# Varying an antibody against the S4 domain protein YaaA

Let's begin with an arginine. It sits on a loop, a long side chain ending in a flat, positively charged group, and it belongs to our target, the S4 domain-containing protein YaaA from Paenibacillus.

Here is the target: MKKILIHSGYIKLDQFLKLSDCVSTGGMAKALLQEGHVLVNGEMEERRGRKLYPGDQVEVKDEGVFEVEGGGVKE

And here is our starting antibody Fv, with its heavy and light variable domains: VH: EVQLVQSGAEVKKPGSSVKVSCKASGYTSTNPTMHWVRQAPGQGLEWIGEIMVDWDYPKYNQKFKDRATLTVDKSTSTAYMELSSLRSEDTAVYYCARHVDYDDGEVEQVWGQGTLVTVSS VL: DIQMTQSPSSVSASVGDRVTITCKASQSISIMLAWYQQKPGKSPKLLIMKANTLLSGVPSRFSDSGSGTDFTLTISSLQPEDFATYFCQQHASTPFTFGGGTKVEIK

Here is the predicted structure of the unmutated complex.
């Protein structure tokens, strides 16, 4: 399982898929989601704008499982 | 509407570096990706790389990965492309392009005016 | 890298003509193909991006078809403002490679 650090309170699912190198574009993310190849916390997600928070887990067919990691901010 | 204004034309010697700026002005959207593309005189288009602005996360065409550096300065809304170890074949117009995918599926894409970089001895 | 082979390299046509431009990918890119128009001295302009919904402002005489490796851009009735160079680009995987371009010229 790979942990992907974010610098904000959340990240949208399509941006997370790009950040984790699962897709190259937002359009590819949309296609992947519509094909049912993405699970968020064990449930299929089709919405590219789904907000992900630290601790959320994203499973991508043939890529693996990724966890949203918060932190890097010392305030 | 967003406008992209690039820095002026440059003439460089082989072996030197160039840093092209691309300043966004006007109202900006969230989650932009800034692309860099070049076009040698009379030739087609070549993708150099992109940077996810909000995440400061660049991706490069492997051809350029040892010589190109993409950065952003969010405080000035300016993206930069630096190319080092210049050769004559790097003579081209360099474009920045801002790409936004909206949640409803709409796409917004804006291009800068281009920056001519000439590499000659 | 995915190679994009675009043909023809140029076409001479008259206003009102139907123009067809083809683009072939060296491997499947699903529907992840974009079409750009570039007029002399200007930046490229995105016309069509099949992985996303329709770009507003693009005239209805432009259409595209294809998936996998073989793609076509069609201008159903060429207008004076359509004389330009057209490029395809795949956006399935980096580097996002372009075709060599098709120059549409006045006959």
């Amino acid at each position: 399982m790979k942990k992907i650090l974010i610098h904000s309170g959340y990240i949208k699912l399509d941006q997370f898929l790009k950040l984790s190198d699962c897709v190259s574009t937002g359009g590819m993310a949309k296609a992947l989601l519509q094909e049912g190849h993405v699970l968020v916390n064990g449930e299929m997600e089709e919405r590219r704008g789904r907000k992900l928070y630290p601790g959320d887990q994203v499973e991508v067919k043939d890529e693996g499982v990724f966890e949203v990691e918060g932190g890097g901010v010392k305030e | 509407e967003v406008q992209l204004v690039q820095s002026g034309a440059e003439v460089k010697k082989p072996g030197s570096s160039v840093k092209v700026s691309c300043k966004a002005s006007g109202y900006t959207s969230t989650n932009p990706t800034m692309h860099w593309v070049r076009q040698a005189p009379g030739q087609g288009l070549e993708w150099i790389g992109e940077i996810m602005v909000d995440w400061d996360y660049p991706k490069y065409n492997q051809k350029f990965k040892d010589r190109a550096t993409l950065t952003v300065d969010k405080s000035t809304s300016t993206a930069y492309m630096e190319l080092s170890s210049l050769r004559s074949e790097d003579t081209a117009v360099y474009y920045c392009a801002r790409h936004v995918d909206y949640d409803d599926g709409e796409v917004e894409q804006v291009w800068g005016q281009g920056t001519l970089v000439t590499v000659s001895s | 890298d995915i190679q994009m082979t675009q043909s023809p390299s140029s076409v001479s046509a008259s206003v009102g003509d139907r123009v067809t431009i083809t683009c072939k990918a060296s491997q499947s890119i699903s529907i992840m193909l974009a079409w750009y128009q570039q007029k002399p001295g200007k930046s490229p302009k995105l016309l069509i991006m099949k992985a996303n919904t329709l770009l507003s402002g693009v005239p209805s005489r432009f259409s595209d078809s294809g998936s996998g490796t073989d793609f076509t851009l069609t201008i159903s009735s060429l207008q004076p403002e359509d004389f330009a160079t057209y490029f395809c680009q795949q956006h399935a995987s980096t580097p996002f490679t372009f075709g060599g371009g098709t120059k549409v010229e006045i006959k």

Residues are numbered sequentially along each chain. Nobody has measured binding here; every structure and outcome is a computed prediction. We make each mutant from the running best, initially the starting design, and rank the two.

## Heavy threonine 33 to proline

We set this mutant against the running best, and its predicted binding is inferior. The position lies in CDR-H1. Neither version can be placed reliably on the target, so we have no contacts to explain the result. Thr33 stays.

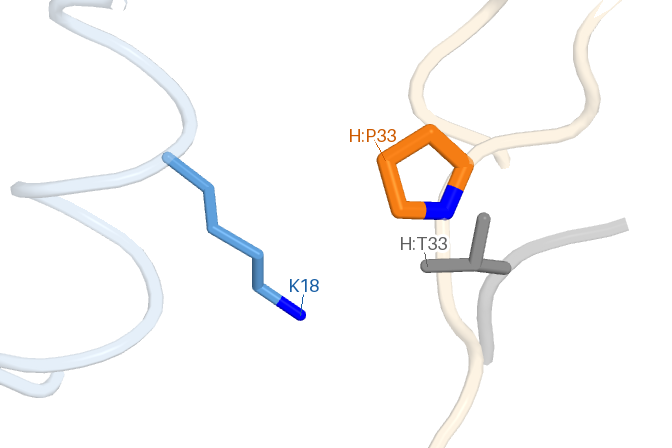
Heavy threonine 33 to proline, with the old side chain in gray, the new one in orange and target Lys18 in blue. Throughout, dashed lines are the polar contacts of just the one model drawn; the text counts only contacts that most of the models share.

## Heavy aspartate 101 to lysine

With lysine at this CDR-H3 position, the binder is a weaker predicted hit than the running best. The mutation turns a negative charge positive, which may be unwelcome here, but the docking is uncertain both before and after. We leave it behind.

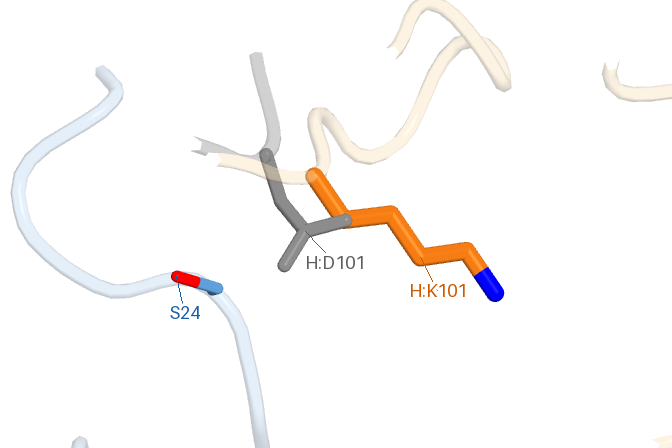
Heavy aspartate 101 to lysine near target Ser24, with the old binder laid onto the new pose.

## Heavy tryptophan 55 to lysine

This mutant is one to drop, as it is expected to bind worse. CDR-H2 trades a broad aromatic ring for a flexible, charged chain. Losing nonpolar surface could matter, though we have no dependable pose in which to check.

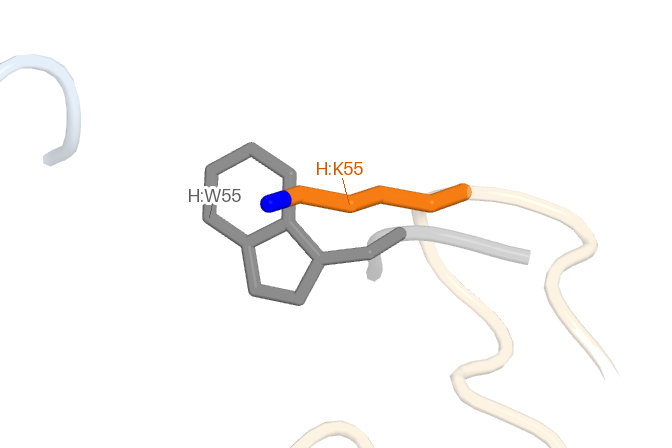
Heavy tryptophan 55 to lysine, with the old binder laid onto the new pose and no target residue near enough to draw.

## Heavy threonine 33 to tyrosine

After this mutation, the prediction is that the binder likely binds more loosely. Tyrosine retains a hydroxyl but mounts it on a bulky ring. Since proline also loses here, the position may prefer something small and polar, though the placement is too unsettled to say why. We keep threonine.

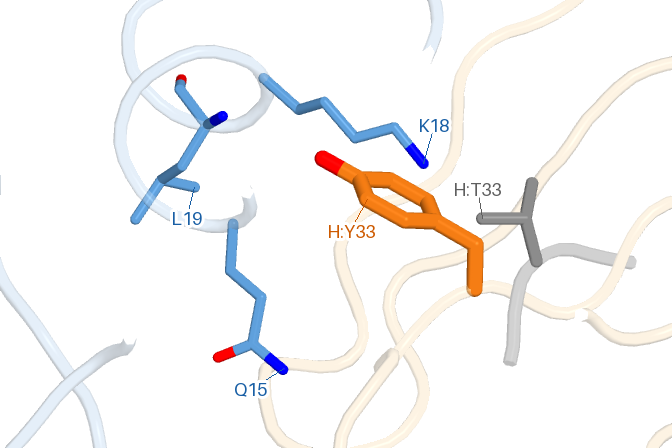
Heavy threonine 33 to tyrosine, with target Gln15, Lys18 and Leu19.

## Heavy asparagine 31 to isoleucine

We note that this mutant is modelled to bind less tightly than the running best. A polar amide in CDR-H1 becomes a branched hydrocarbon. Again there are no trustworthy contacts to interpret, and the starting design remains the running best.

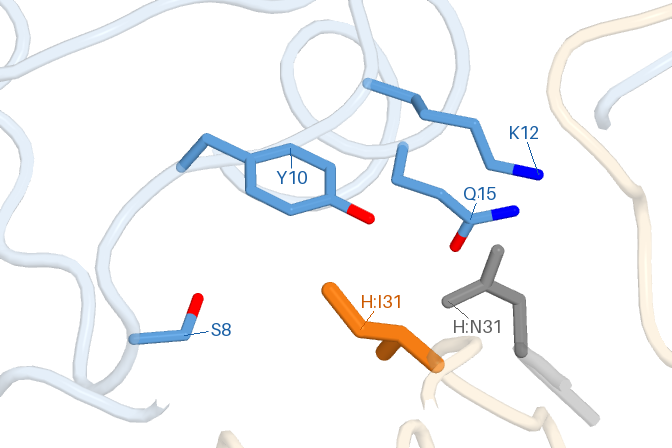
Heavy asparagine 31 to isoleucine, with target Ser8, Tyr10, Lys12 and Gln15.

## Heavy aspartate 101 to glutamate

Compare this mutant with the running best, and its computed binding is far superior. With aspartate, the antibody has no well-defined position on the target. Now heavy Glu101 rests against target Gly26, hydrogen-bonds to the backbone of Gly27 and forms a salt bridge with Arg48, our opening arginine.

Both acids carry the same charge, but glutamate is longer by a methylene group. That reach plausibly lets it meet the arginine while lying against the helix, where the glycines leave the backbone accessible. We carry Glu101 forward.

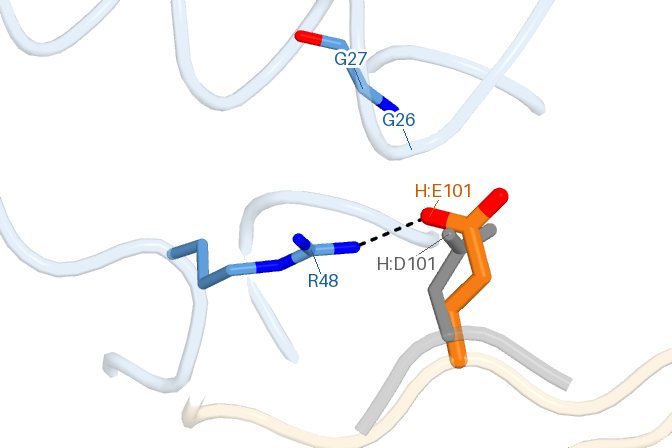
Heavy aspartate 101 to glutamate, with target Gly26, Gly27 and Arg48.

## Heavy glycine 105 to aspartate

With this mutation, we have a stronger predicted hit than the running best. Glycine at this CDR-H3 position only grazes target Arg48. Aspartate lies against target Lys30 and forms salt bridges with both Lys30 and Arg48, so the gain probably comes from placing an acid between positive charges.

Elsewhere, heavy Tyr57 gains packing against target Asp21, while heavy Glu50 loses its salt bridge to target Lys18. Asp105 joins Glu101 in the running best.

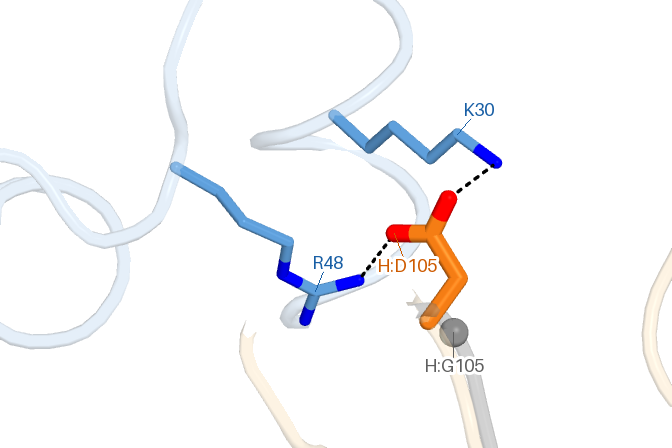
Heavy glycine 105 to aspartate, with target Lys30 and Arg48.

## Heavy tyrosine 57 to tryptophan

We drop this mutant, which is predicted to bind far worse. In CDR-H2, Tyr57 sits against target Leu19 and Asp21 and hydrogen-bonds to that aspartate. With tryptophan, the complex no longer has a reliable arrangement. The larger ring lacks the hydroxyl and may be unable to combine that fit with that bond.

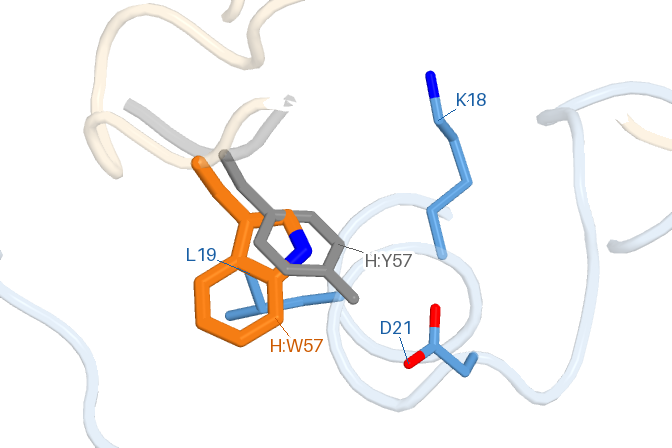
Heavy tyrosine 57 to tryptophan, with target Lys18, Leu19 and Asp21.

## Heavy glutamate 101 to aspartate

After this reversal, the binder is expected to bind far more loosely. Glu101 contacts target Gly26 and Arg48, with a salt bridge to the latter. Aspartate still touches Gly26 and hydrogen-bonds to its backbone, but the bridge is gone. Light Phe96 also loses contact with target Thr25.

This supports our reading that length matters as well as charge, even with heavy Asp105 present. Glutamate stays.

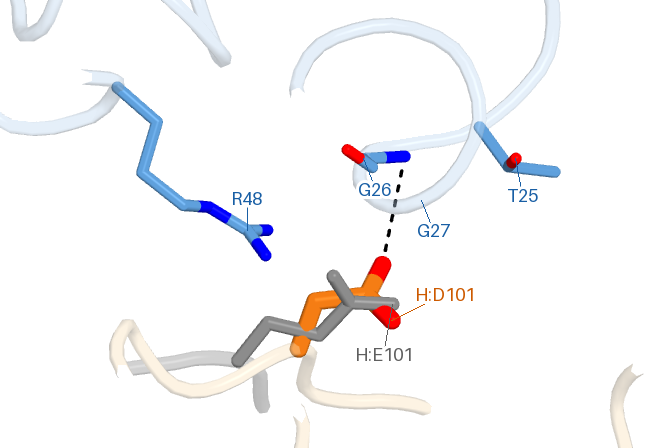
Heavy glutamate 101 to aspartate, with target Thr25, Gly26, Gly27 and Arg48.

## Light methionine 32 to tryptophan

For this mutant, we note predicted binding about as tight as that of the running best. Met32, in CDR-L1, lies on target Gly27 and Met28, and tryptophan extends that contact along the helix to Ala31.

Light His91 gains packing against target Thr25, and light Ala92 gains a backbone hydrogen bond to target Ser24. However, heavy Lys59 loses its hydrogen bond to the backbone of target Lys18, and light Phe96 comes off Thr25. The gains and losses may simply cancel. We retain methionine.

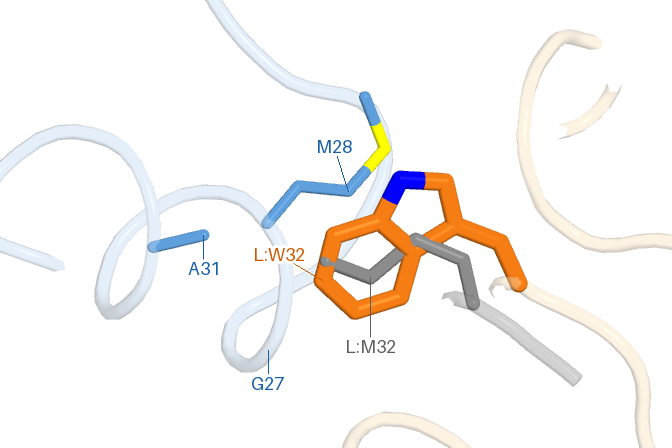
Light methionine 32 to tryptophan, with target Gly27, Met28 and Ala31.

## Heavy tyrosine 102 to tryptophan

Set beside the running best, this mutant shows far inferior predicted binding. Either ring at this CDR-H3 position merely brushes target Arg48, so the contacts don't explain the loss. We keep Tyr102, and remember that a residue with little direct contact is not necessarily free to change.

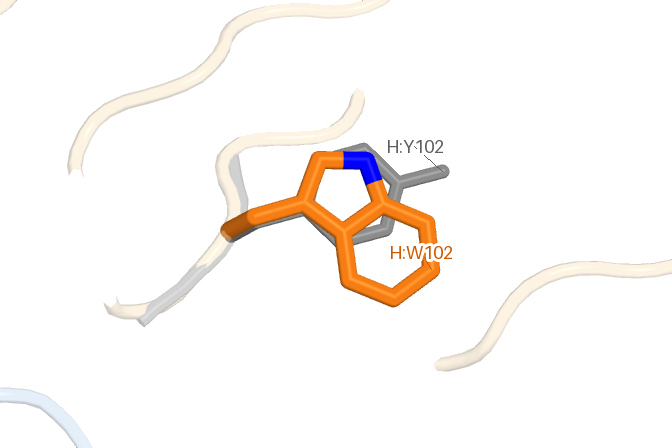
Heavy tyrosine 102 to tryptophan, with no target residue close enough to appear.

## Heavy tryptophan 55 to tyrosine

With tyrosine here, the binder is computed to be a far weaker hit than the running best. Trp55 covers target Ile11 and Leu19, hydrophobic side chains from a loop and a helix. With the smaller, more polar ring, the docking becomes uncertain.

Recall that lysine also loses at this position. Together, the results suggest that this patch needs tryptophan's broad nonpolar face, and we leave it in place.

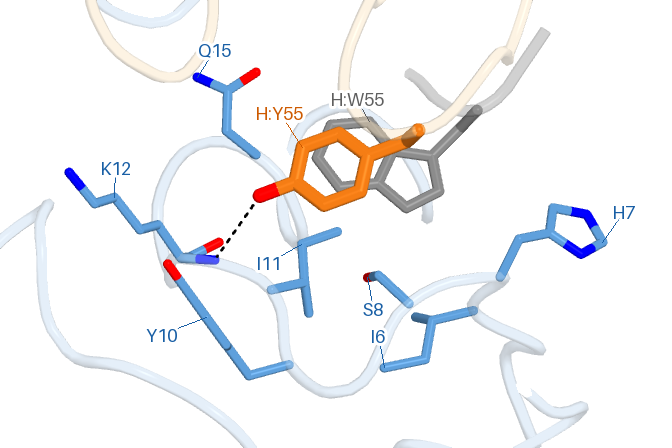
Heavy tryptophan 55 to tyrosine, with target Ile6, His7, Ser8, Tyr10, Ile11, Lys12 and Gln15.

## Heavy aspartate 105 to tryptophan

This one we discard, because its modelled binding is far worse. Tryptophan leans on target Gly27 and Lys30 but gives up aspartate's salt bridges to Lys30 and Arg48. Heavy Asp104 picks up a bridge to Lys30, while heavy Asp103 loses its own to target Lys12.

Aspartate thus outranks both glycine and tryptophan, which suggests that a well-placed charge is worth more here than bulk.

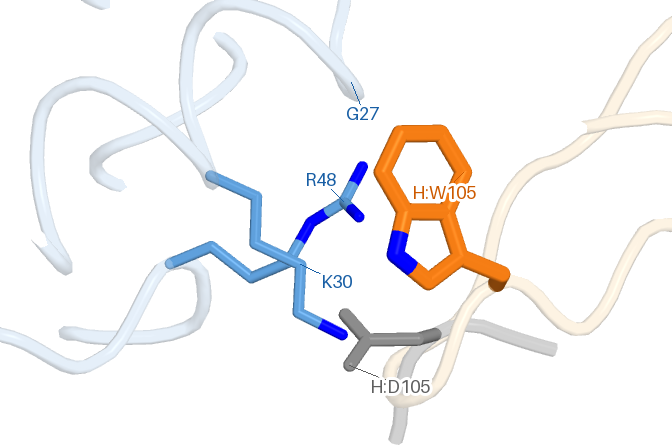
Heavy aspartate 105 to tryptophan, with target Gly27, Lys30 and Arg48.

## Light alanine 92 to valine

After this mutation, the binder likely binds tighter, according to the prediction. Ala92, in CDR-L3, hardly reaches target Ser24 and Met28, whereas valine settles against Met28. Its branched hydrocarbon probably gives that methionine a better nonpolar surface to rest on. We carry Val92 forward with heavy Glu101 and Asp105.

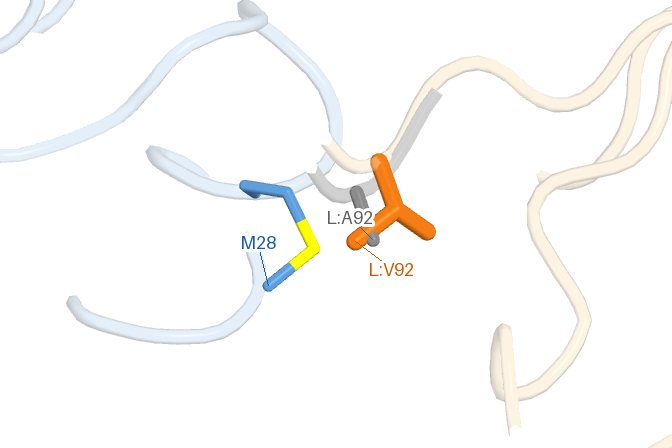
Light alanine 92 to valine, with target Met28.

## Heavy methionine 52 to threonine

Here we note a mutant predicted to bind far less tightly than the running best. Met52, in CDR-H2, lies across target Gln15 and Lys18 on a helix. With threonine, we lose any dependable placement. A short, branched side chain may be unable to span what flexible methionine covers, and Met52 stays.

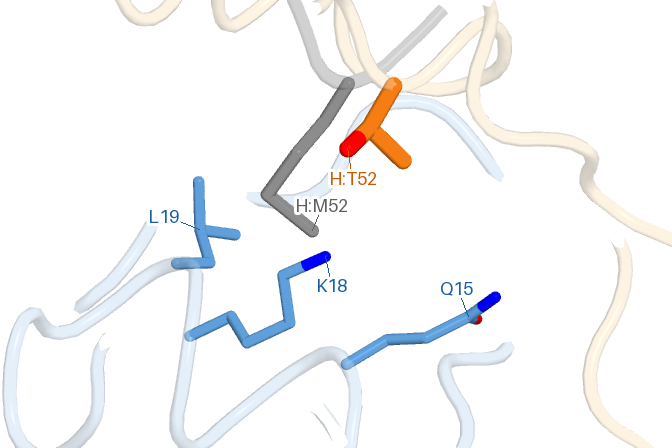
Heavy methionine 52 to threonine, with target Gln15, Lys18 and Leu19.

## Heavy Glu101, heavy Asp105 and light Val92 together

The overall best design combines heavy aspartate 101 to glutamate, heavy glycine 105 to aspartate and light alanine 92 to valine. Its predicted binding ranks far above that of the start, and its interface is modelled with confidence.

Here is its sequence: VH: EVQLVQSGAEVKKPGSSVKVSCKASGYTSTNPTMHWVRQAPGQGLEWIGEIMVDWDYPKYNQKFKDRATLTVDKSTSTAYMELSSLRSEDTAVYYCARHVEYDDDEVEQVWGQGTLVTVSS VL: DIQMTQSPSSVSASVGDRVTITCKASQSISIMLAWYQQKPGKSPKLLIMKANTLLSGVPSRFSDSGSGTDFTLTISSLQPEDFATYFCQQHVSTPFTFGGGTKVEIK

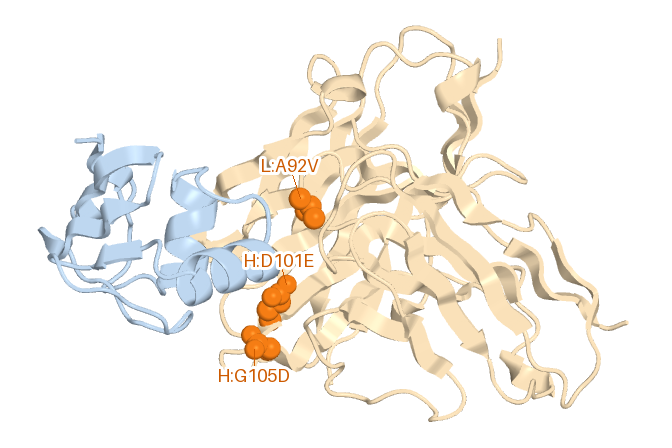
The whole final complex, with the target in pale blue, the binder in pale orange and the side chains that differ from the start as orange spheres.

So what does this target want? The predictions favor an acidic CDR-H3 facing its positive charges. Heavy position 101 calls for glutamate's reach to target Arg48, and heavy 105 for aspartate between target Lys30 and Arg48. Heavy Asp103, which we have not varied, adds a bridge to target Lys12.

In CDR-H2, they favor flexible Met52 against target Gln15 and Lys18, broad Trp55 over target Ile11 and Leu19, and Tyr57 with its hydrogen bond to target Asp21. Heavy Lys59 also pairs with Asp21, while the small polar heavy residues Asn31 and Thr33 meet target Gln15 and Lys18, respectively.

On the light chain, they favor modest nonpolar side chains around target Met28, namely Val92 and Met32, with no clear benefit from tryptophan at 32. Light His91 and Phe96 contact the neighboring target loop at Thr25.

The predictions argue against shortening or reversing the acid at heavy 101, trading charge for bulk at heavy 105, shrinking heavy 52 or 55, and enlarging the tyrosines at heavy 57 and 102 to tryptophan.